User: A methionine sits on a loop of my target, a YolD-like family protein from Sporosarcina, beside a strand that runs glycine, alanine, proline. How does a helical minibinder of 68 residues meet this site?

Target: MSSRKFRPHHDYDVPYIPKRKARCYDEKKIIHILADLTMGAPVEITLKDSKEVQYNGYYLQFDRKVRTIHFQPFGDSDVQEIDVEDICTIRYGS

Starting binder: PRELIELLRAERDEAIRRVDFETFEREYERIMLQVIREGLASREVMDELFRIYQEAKRRVEELQRRLQ

This is the structural model for those sequences.
């Protein structure tokens, strides 16, 4: 049953799957980017456990004590806390 | 949120006049946090506040380079 996720269309109709990222940024690079980010800057984040999903929103803060960032997704009034170790990539967005 | 946006514009203008980004940056963070707390953080508001921040930073940094 391992191919059930594609059974309606076989491999011919596979939904677009972004190219697998070759690597996540190492933590030093992520910390460097965070040091240059401003509260309210729009960013694009991918997570290690679901690299094909991009989260767009506002960077708010890096809490160095617990090593999390505060992030508000676009269209969401709630602020999310994301562990730095879970971040695959982060960059300025639009 | 118009009052907060106009307040930040005034702080930008003051920062440029005094060539002092540090005071502006603290006010920017305070206003951003207030906007978020009060549920005023629409895409339009957040983008405008960030644009004001970027302009203030660019203009003050240019003035600082000229004063060296």

Expert: The binder's second helix gathers Tyr28, Glu29, Met32 and Leu33 around that methionine, target Met39. Its third helix lays Phe50 across target Thr38, Gly40, Ala41 and Pro42, and brings Arg43, Met46 and Asp47 to target Tyr58. All structures here are predicted, and each outcome is a computed rating of the interface, unconfirmed by experiment. Every variant is compared with the parent, the best design so far.

User: Binder Phe50 covers that stretch, and binder Tyr53 packs against and hydrogen-bonds to target Thr38. What do F50T and Y53F do?

Expert: Predicted binding is greatly reduced. Thr50 reaches only target Gly40, while Phe53 keeps its packing without the hydrogen bond. A small side chain probably leaves the strand uncovered, though either substitution could contribute.

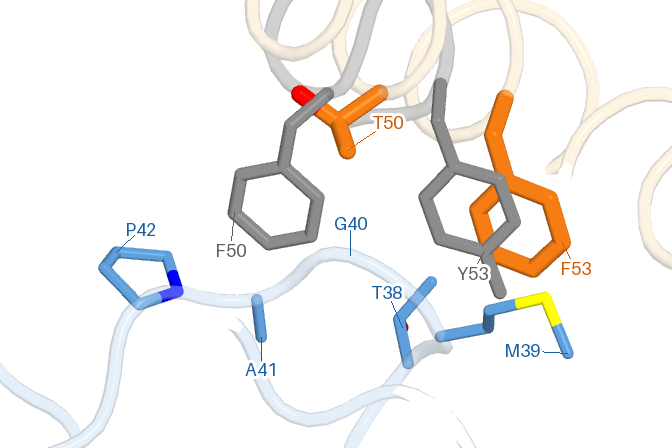
F50T and Y53F near target Thr38 to Pro42, with old side chains gray, new ones orange and target residues blue. Only one of the repeated predictions is pictured each time, with dashes for its possible hydrogen bonds; the description keeps to bonds found in a majority of the models.

User: What about F50M with Y53F, replacing the same rings over target Thr38 and the strand?

Expert: This variant is also far inferior by the score. Met50 touches target Gly40 and Ala41 but misses Thr38 and Pro42. A flexible chain may be a poor substitute for a flat ring.

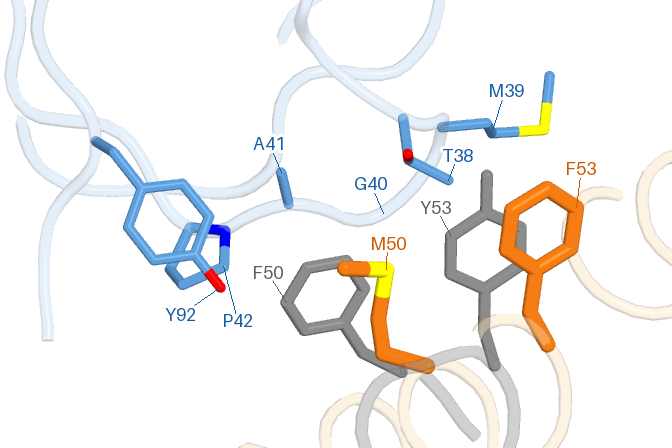
F50M and Y53F beside target Thr38 to Pro42 and Tyr92.

User: Binder Asp47 hydrogen-bonds to target Tyr58, as binder Tyr53 does to target Thr38. How do D47E and Y53Q fare?

Expert: They are predicted to destabilize the complex. Gln53 still packs on target Thr38, Glu47 only grazes Tyr58, and both hydrogen bonds disappear. The extra carbon in glutamate may misplace its carboxylate.

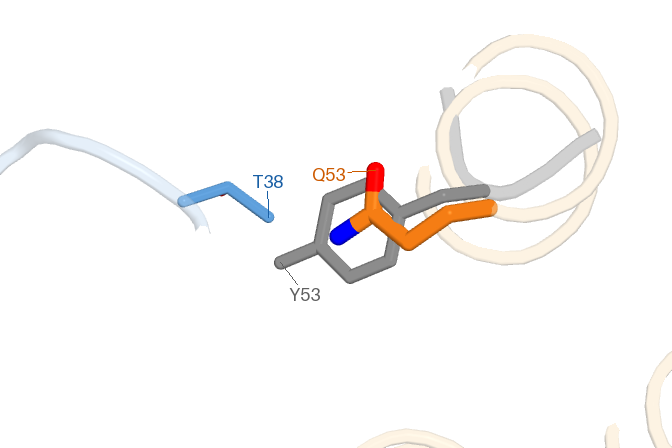
Y53Q beside target Thr38.

User: And D47L with F50I, changing the binder's aspartate at target Tyr58 and its ring over the strand?

Expert: Predicted binding is sharply reduced. Ile50 misses target Pro42, and Leu47 packs there instead but cannot hydrogen-bond to Tyr58. The new hydrophobic contact apparently does not repay those losses.

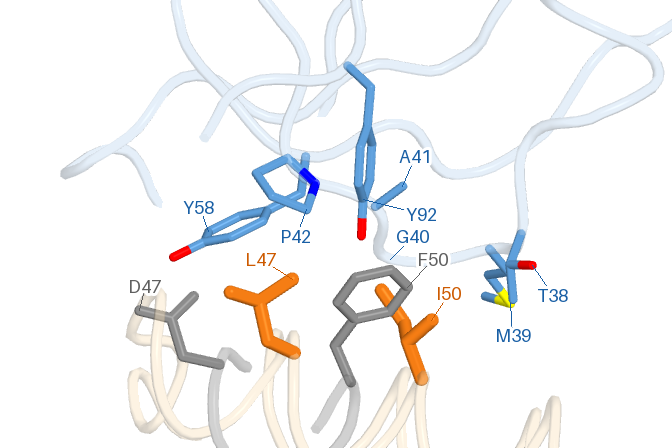
F50I and D47L near target Thr38 to Pro42 and Tyr58.

User: Binder Glu29 rests on target Met39, and binder Asp47 bonds to target Tyr58. What if E29K and D47K reverse both charges?

Expert: The pair is predicted to destabilize the complex severely. Lys29 still packs on target Met39, whereas Lys47 hardly meets Tyr58. The lost hydrogen bond is a plausible cause, although charge may also matter.

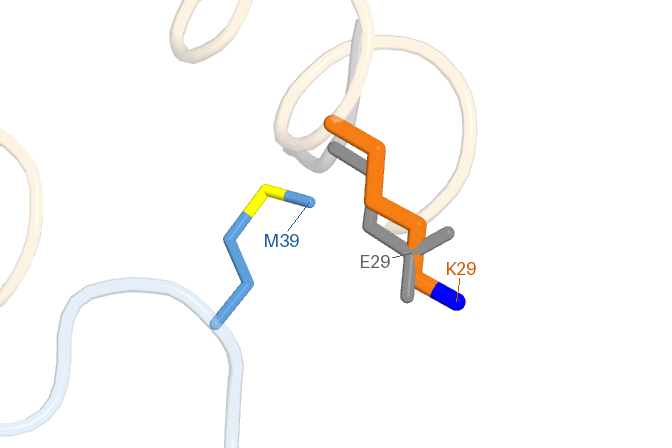
E29K next to target Met39.

User: Binder Arg43 hydrogen-bonds to target Tyr58 and the Ser94 backbone, and packs on Tyr58 and Phe74. Binder Met46 also leans on Tyr58. What follows from R43Y and M46V?

Expert: The result is much inferior by the score. Both new residues maintain the packing, but the arginine's hydrogen bonds are gone, which suggests that packing alone is insufficient here. A new bond from binder Gln54 to target Tyr92 does not compensate.

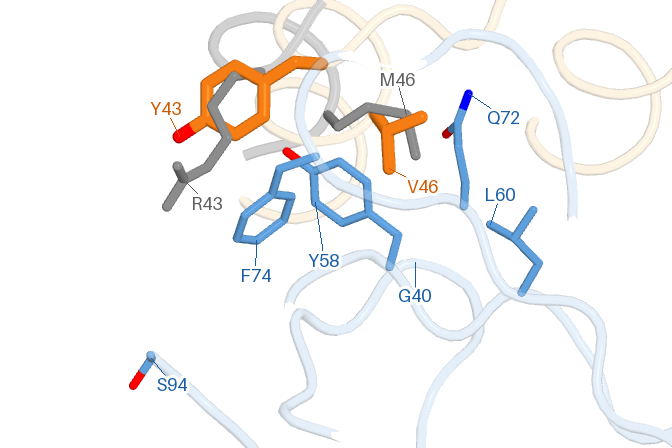
R43Y and M46V near target Tyr58, Phe74 and Ser94.

User: Binder Tyr28 packs on target Met39 and hydrogen-bonds to its backbone, while binder Ile36 touches target Leu60. What about Y28I and I36L?

Expert: Predicted binding is heavily reduced, and the binder's placement is too uncertain to describe contacts. Isoleucine has neither the reach nor the hydroxyl of tyrosine, which may explain it, but the leucine cannot be cleared.

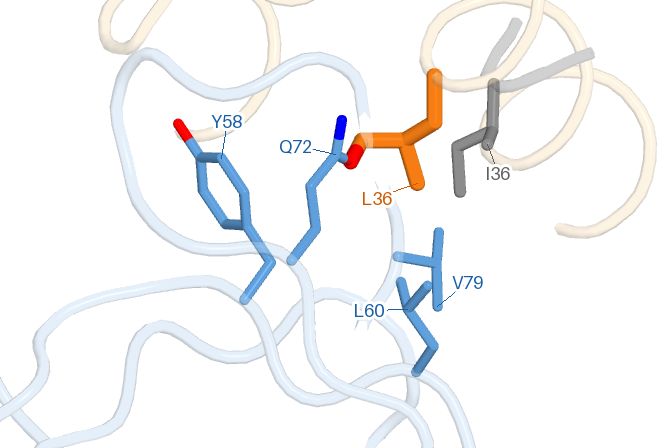
I36L near target Tyr58, Leu60, Gln72 and Val79.

User: I36V shortens the binder residue on target Leu60, and Y53H replaces the tyrosine bonded to target Thr38. What happens?

Expert: Predicted binding is improved, and this variant becomes the parent. Val36 and His53 keep the same packing partners, though the hydrogen bond to Thr38 is lost. Binder Tyr28 now also touches target Thr38, and binder Met32 reaches target Gly40. Smaller side chains may let the helices settle closer, but neither substitution can be credited alone.

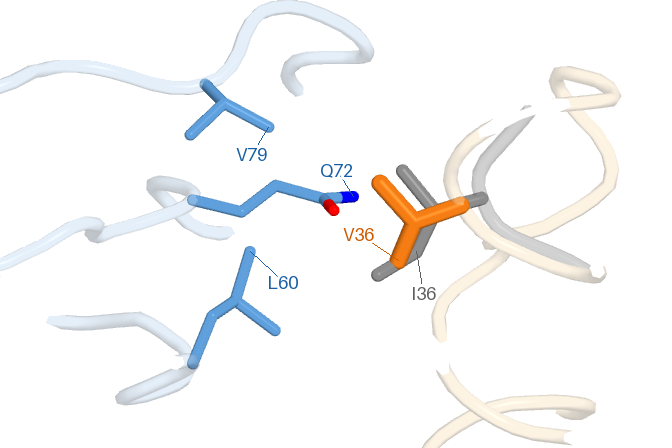
I36V near target Leu60, Gln72 and Val79.

User: On this parent, what do E29D and F50G do to the binder's glutamate on target Met39 and its ring across the strand?

Expert: They are predicted to destabilize the complex considerably. Asp29 stays on target Met39, but Gly50 makes no lasting contact, and binder Arg43 loses some of its hold on target Tyr58. Glycine leaves the strand bare and probably loosens the helix too.

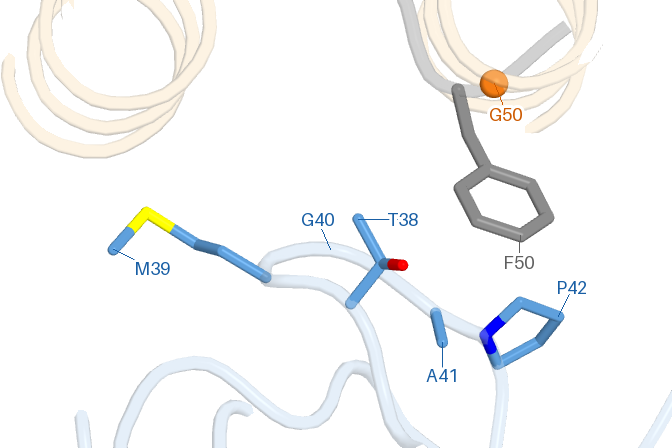
F50G beside target Thr38 to Pro42.

User: Binder Leu40 lies in a loop with no regular target contact. How does L40N fare with F50H, which changes the ring covering the strand?

Expert: That variant is far inferior by the score. Asn40 stays away from the target. His50 hydrogen-bonds to target Tyr92 and packs on Gly40 and Ala41, but lets go of Thr38 and Pro42. A smaller, polar ring seems less suited to this largely nonpolar patch.

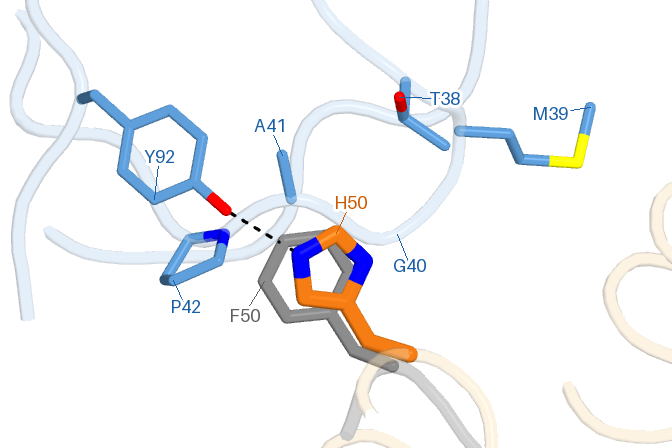
F50H near target Thr38 to Pro42 and Tyr92.

User: What about E29L, where the binder touches target Met39, with R43H, where it meets target Tyr58 and Phe74?

Expert: Predicted binding is strongly reduced. His43 retains the hydrogen bonds to target Tyr58, though it no longer packs there. Leu29 only brushes target Met39, binder Tyr28 stops packing on it, and binder Met32 leaves target Gly40, so some of the cost may come from the second helix.

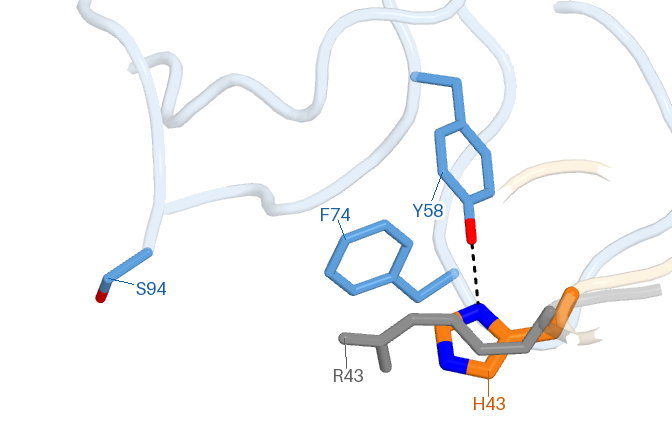
R43H near target Tyr58, Phe74 and Ser94.

User: Binder Met32 packs on target Met39 and Gly40, next to the stretch under binder Phe50. What do M32Q and F50L give?

Expert: A large predicted destabilization of the complex. Gln32 loses target Gly40 and Leu50 falls short of target Pro42, while the side chains of binder Arg43 and Asp47 stop bonding to target Tyr58. Thinner coverage of the strand may unsettle the neighboring contacts.

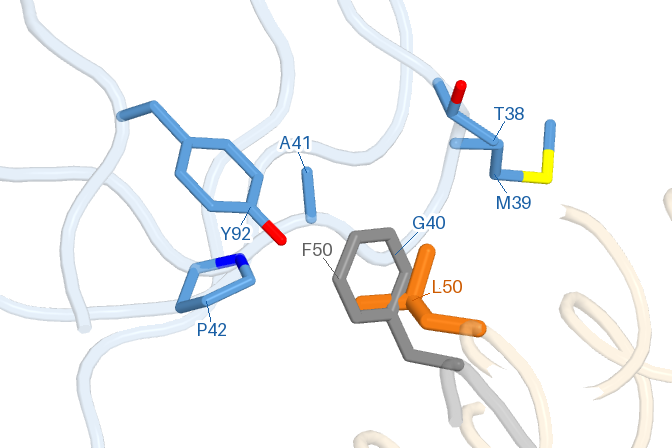
F50L beside target Thr38 to Pro42 and Tyr92.

User: Binder Leu33 touches target Met39, and binder His53 touches target Thr38. How about L33I and H53Q?

Expert: Predicted binding is essentially unchanged, so the parent stays. Both new residues keep the same partners, suggesting that these positions accept some variety in shape.

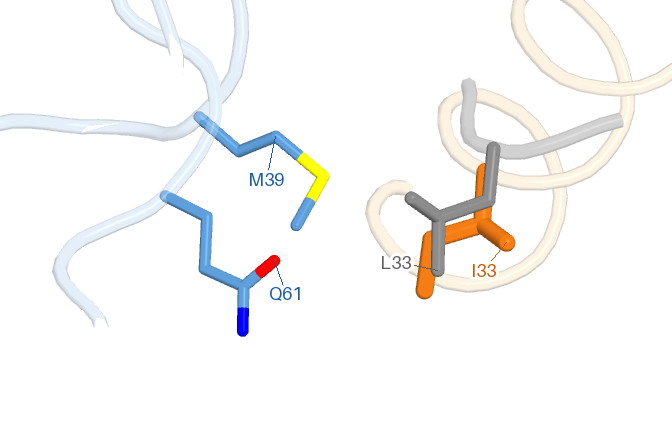
L33I near target Met39 and Gln61.

User: Binder Gln54 only skims target Thr38. What does Q54W do alongside R43Y, which replaces the arginine at target Tyr58 and Phe74?

Expert: The variant is markedly inferior by the score. Trp54 finds no stable partner. Tyr43 keeps a backbone hydrogen bond to target Tyr58 and packs on Phe74, but the side-chain bonds from binder positions 43 and 47 to Tyr58 vanish. Tyrosine again seems unable to do the arginine's polar work.

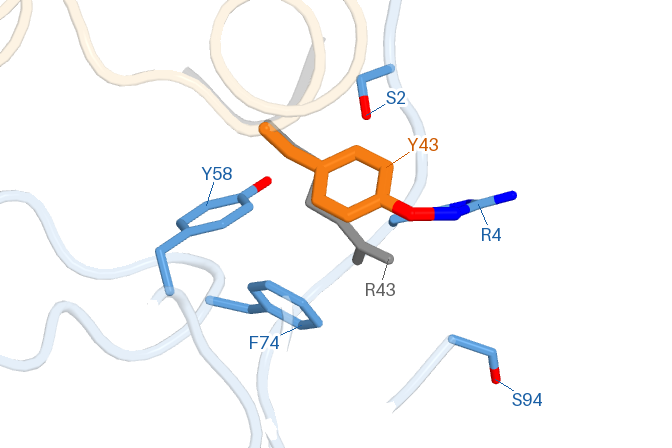
R43Y near target Tyr58, Phe74 and Ser94.

User: Binder Ala41, in the loop, hydrogen-bonds through its backbone to target Gln72, and binder Met46 packs on target Tyr58. What about A41G and M46Q?

Expert: Together they are predicted to stabilize the complex, and both carry forward into the new parent. Gly41 loses contact, but Gln46 takes over bonding to target Gln72 while still packing on Tyr58. Binder Arg43 trades its backbone bond to Tyr58 for a bond to the target Ser94 backbone. Glutamine plausibly suits this spot because it has methionine's length with a polar tip, though the glycine may help as well.

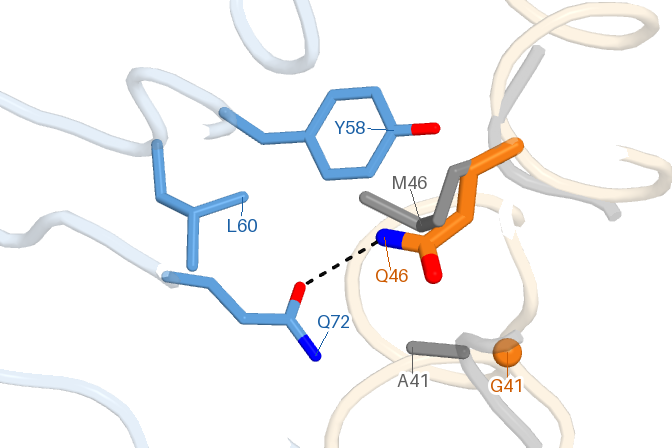
M46Q and A41G near target Tyr58, Leu60 and Gln72.

User: Binder Gln46 now meets target Tyr58 and Gln72, and binder Phe50 covers target Thr38, Ala41 and Pro42. What do Q46H and F50N do?

Expert: Predicted binding is drastically reduced, and no reliable arrangement emerges. With no contacts to inspect, I can only infer that the small, polar asparagine covers the strand poorly. The histidine's share is unknown.

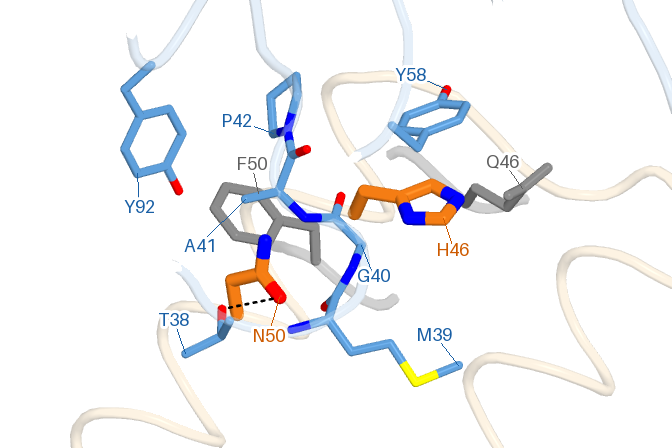
F50N and Q46H near target Thr38 to Pro42 and Tyr58.

User: Binder Tyr28 packs on target Thr38 and Met39 and bonds to the Met39 backbone. Binder Arg43 engages target Tyr58, Phe74 and Ser94. What about Y28F and R43W?

Expert: They are predicted to destabilize the complex greatly, again leaving the binder's position uncertain. Removing the hydroxyl and the guanidinium group probably costs polar anchors on both helices.

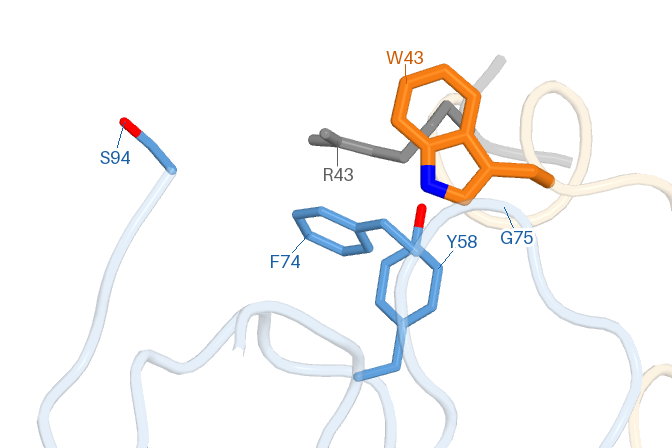
R43W near target Tyr58, Phe74 and Ser94.

User: Binder Glu29 lies against target Met39, and binder Val36 against target Leu60. How do E29I and V36W fare?

Expert: By the score, they are far inferior. Trp36 spreads over target Leu60, Gln61, His70 and Val79, yet Ile29 scarcely reaches Met39, binder Met32 leaves target Gly40, and binder Arg43 loses target Ser94. The bulky ring may wedge the helix away despite its added contacts.

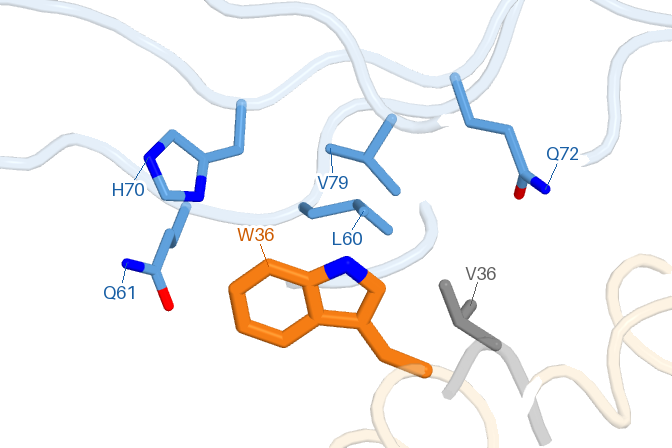
V36W among target Leu60, Gln61, His70 and Val79.

User: Which design is best overall, and what does this target want?

Expert: The best carries I36V, A41G, M46Q and Y53H. Its predicted binding is greatly improved over the start, and its modelled interface is confident.

Final binder: PRELIELLRAERDEAIRRVDFETFEREYERIMLQVVREGLGSREVQDELFRIHQEAKRRVEELQRRLQ

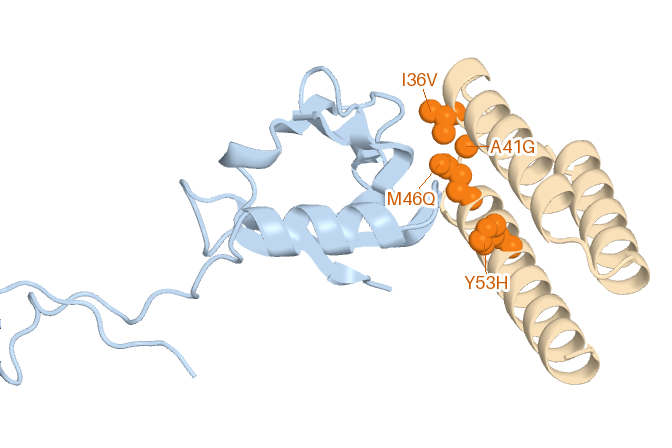
The whole final complex, with the target pale blue, the binder pale orange and side chains that differ from the start as orange spheres.

The predictions favor a flat, nonpolar ring at binder position 50, lying over target Thr38, Ala41 and Pro42. Every variant that replaces this phenylalanine is far inferior. Around target Tyr58 they favor side chains able to hydrogen-bond: binder Arg43 and Asp47, with Gln46 bridging to target Gln72. Around target Met39 they favor binder Tyr28 for its backbone bond, supported by Glu29, Met32 and leucine or isoleucine at 33. A compact valine suits binder position 36 against target Leu60, and histidine or glutamine serves at 53 against target Thr38.

The changes to avoid, on these predictions, are smaller or aliphatic residues at binder position 50, aromatic rings at 43, great bulk at 36, and loss of the tyrosine at 28 or the aspartate at 47. Because the substitutions all come in pairs, each single preference remains an inference, firmest for binder Phe50 and Arg43, where the pattern recurs with different partners.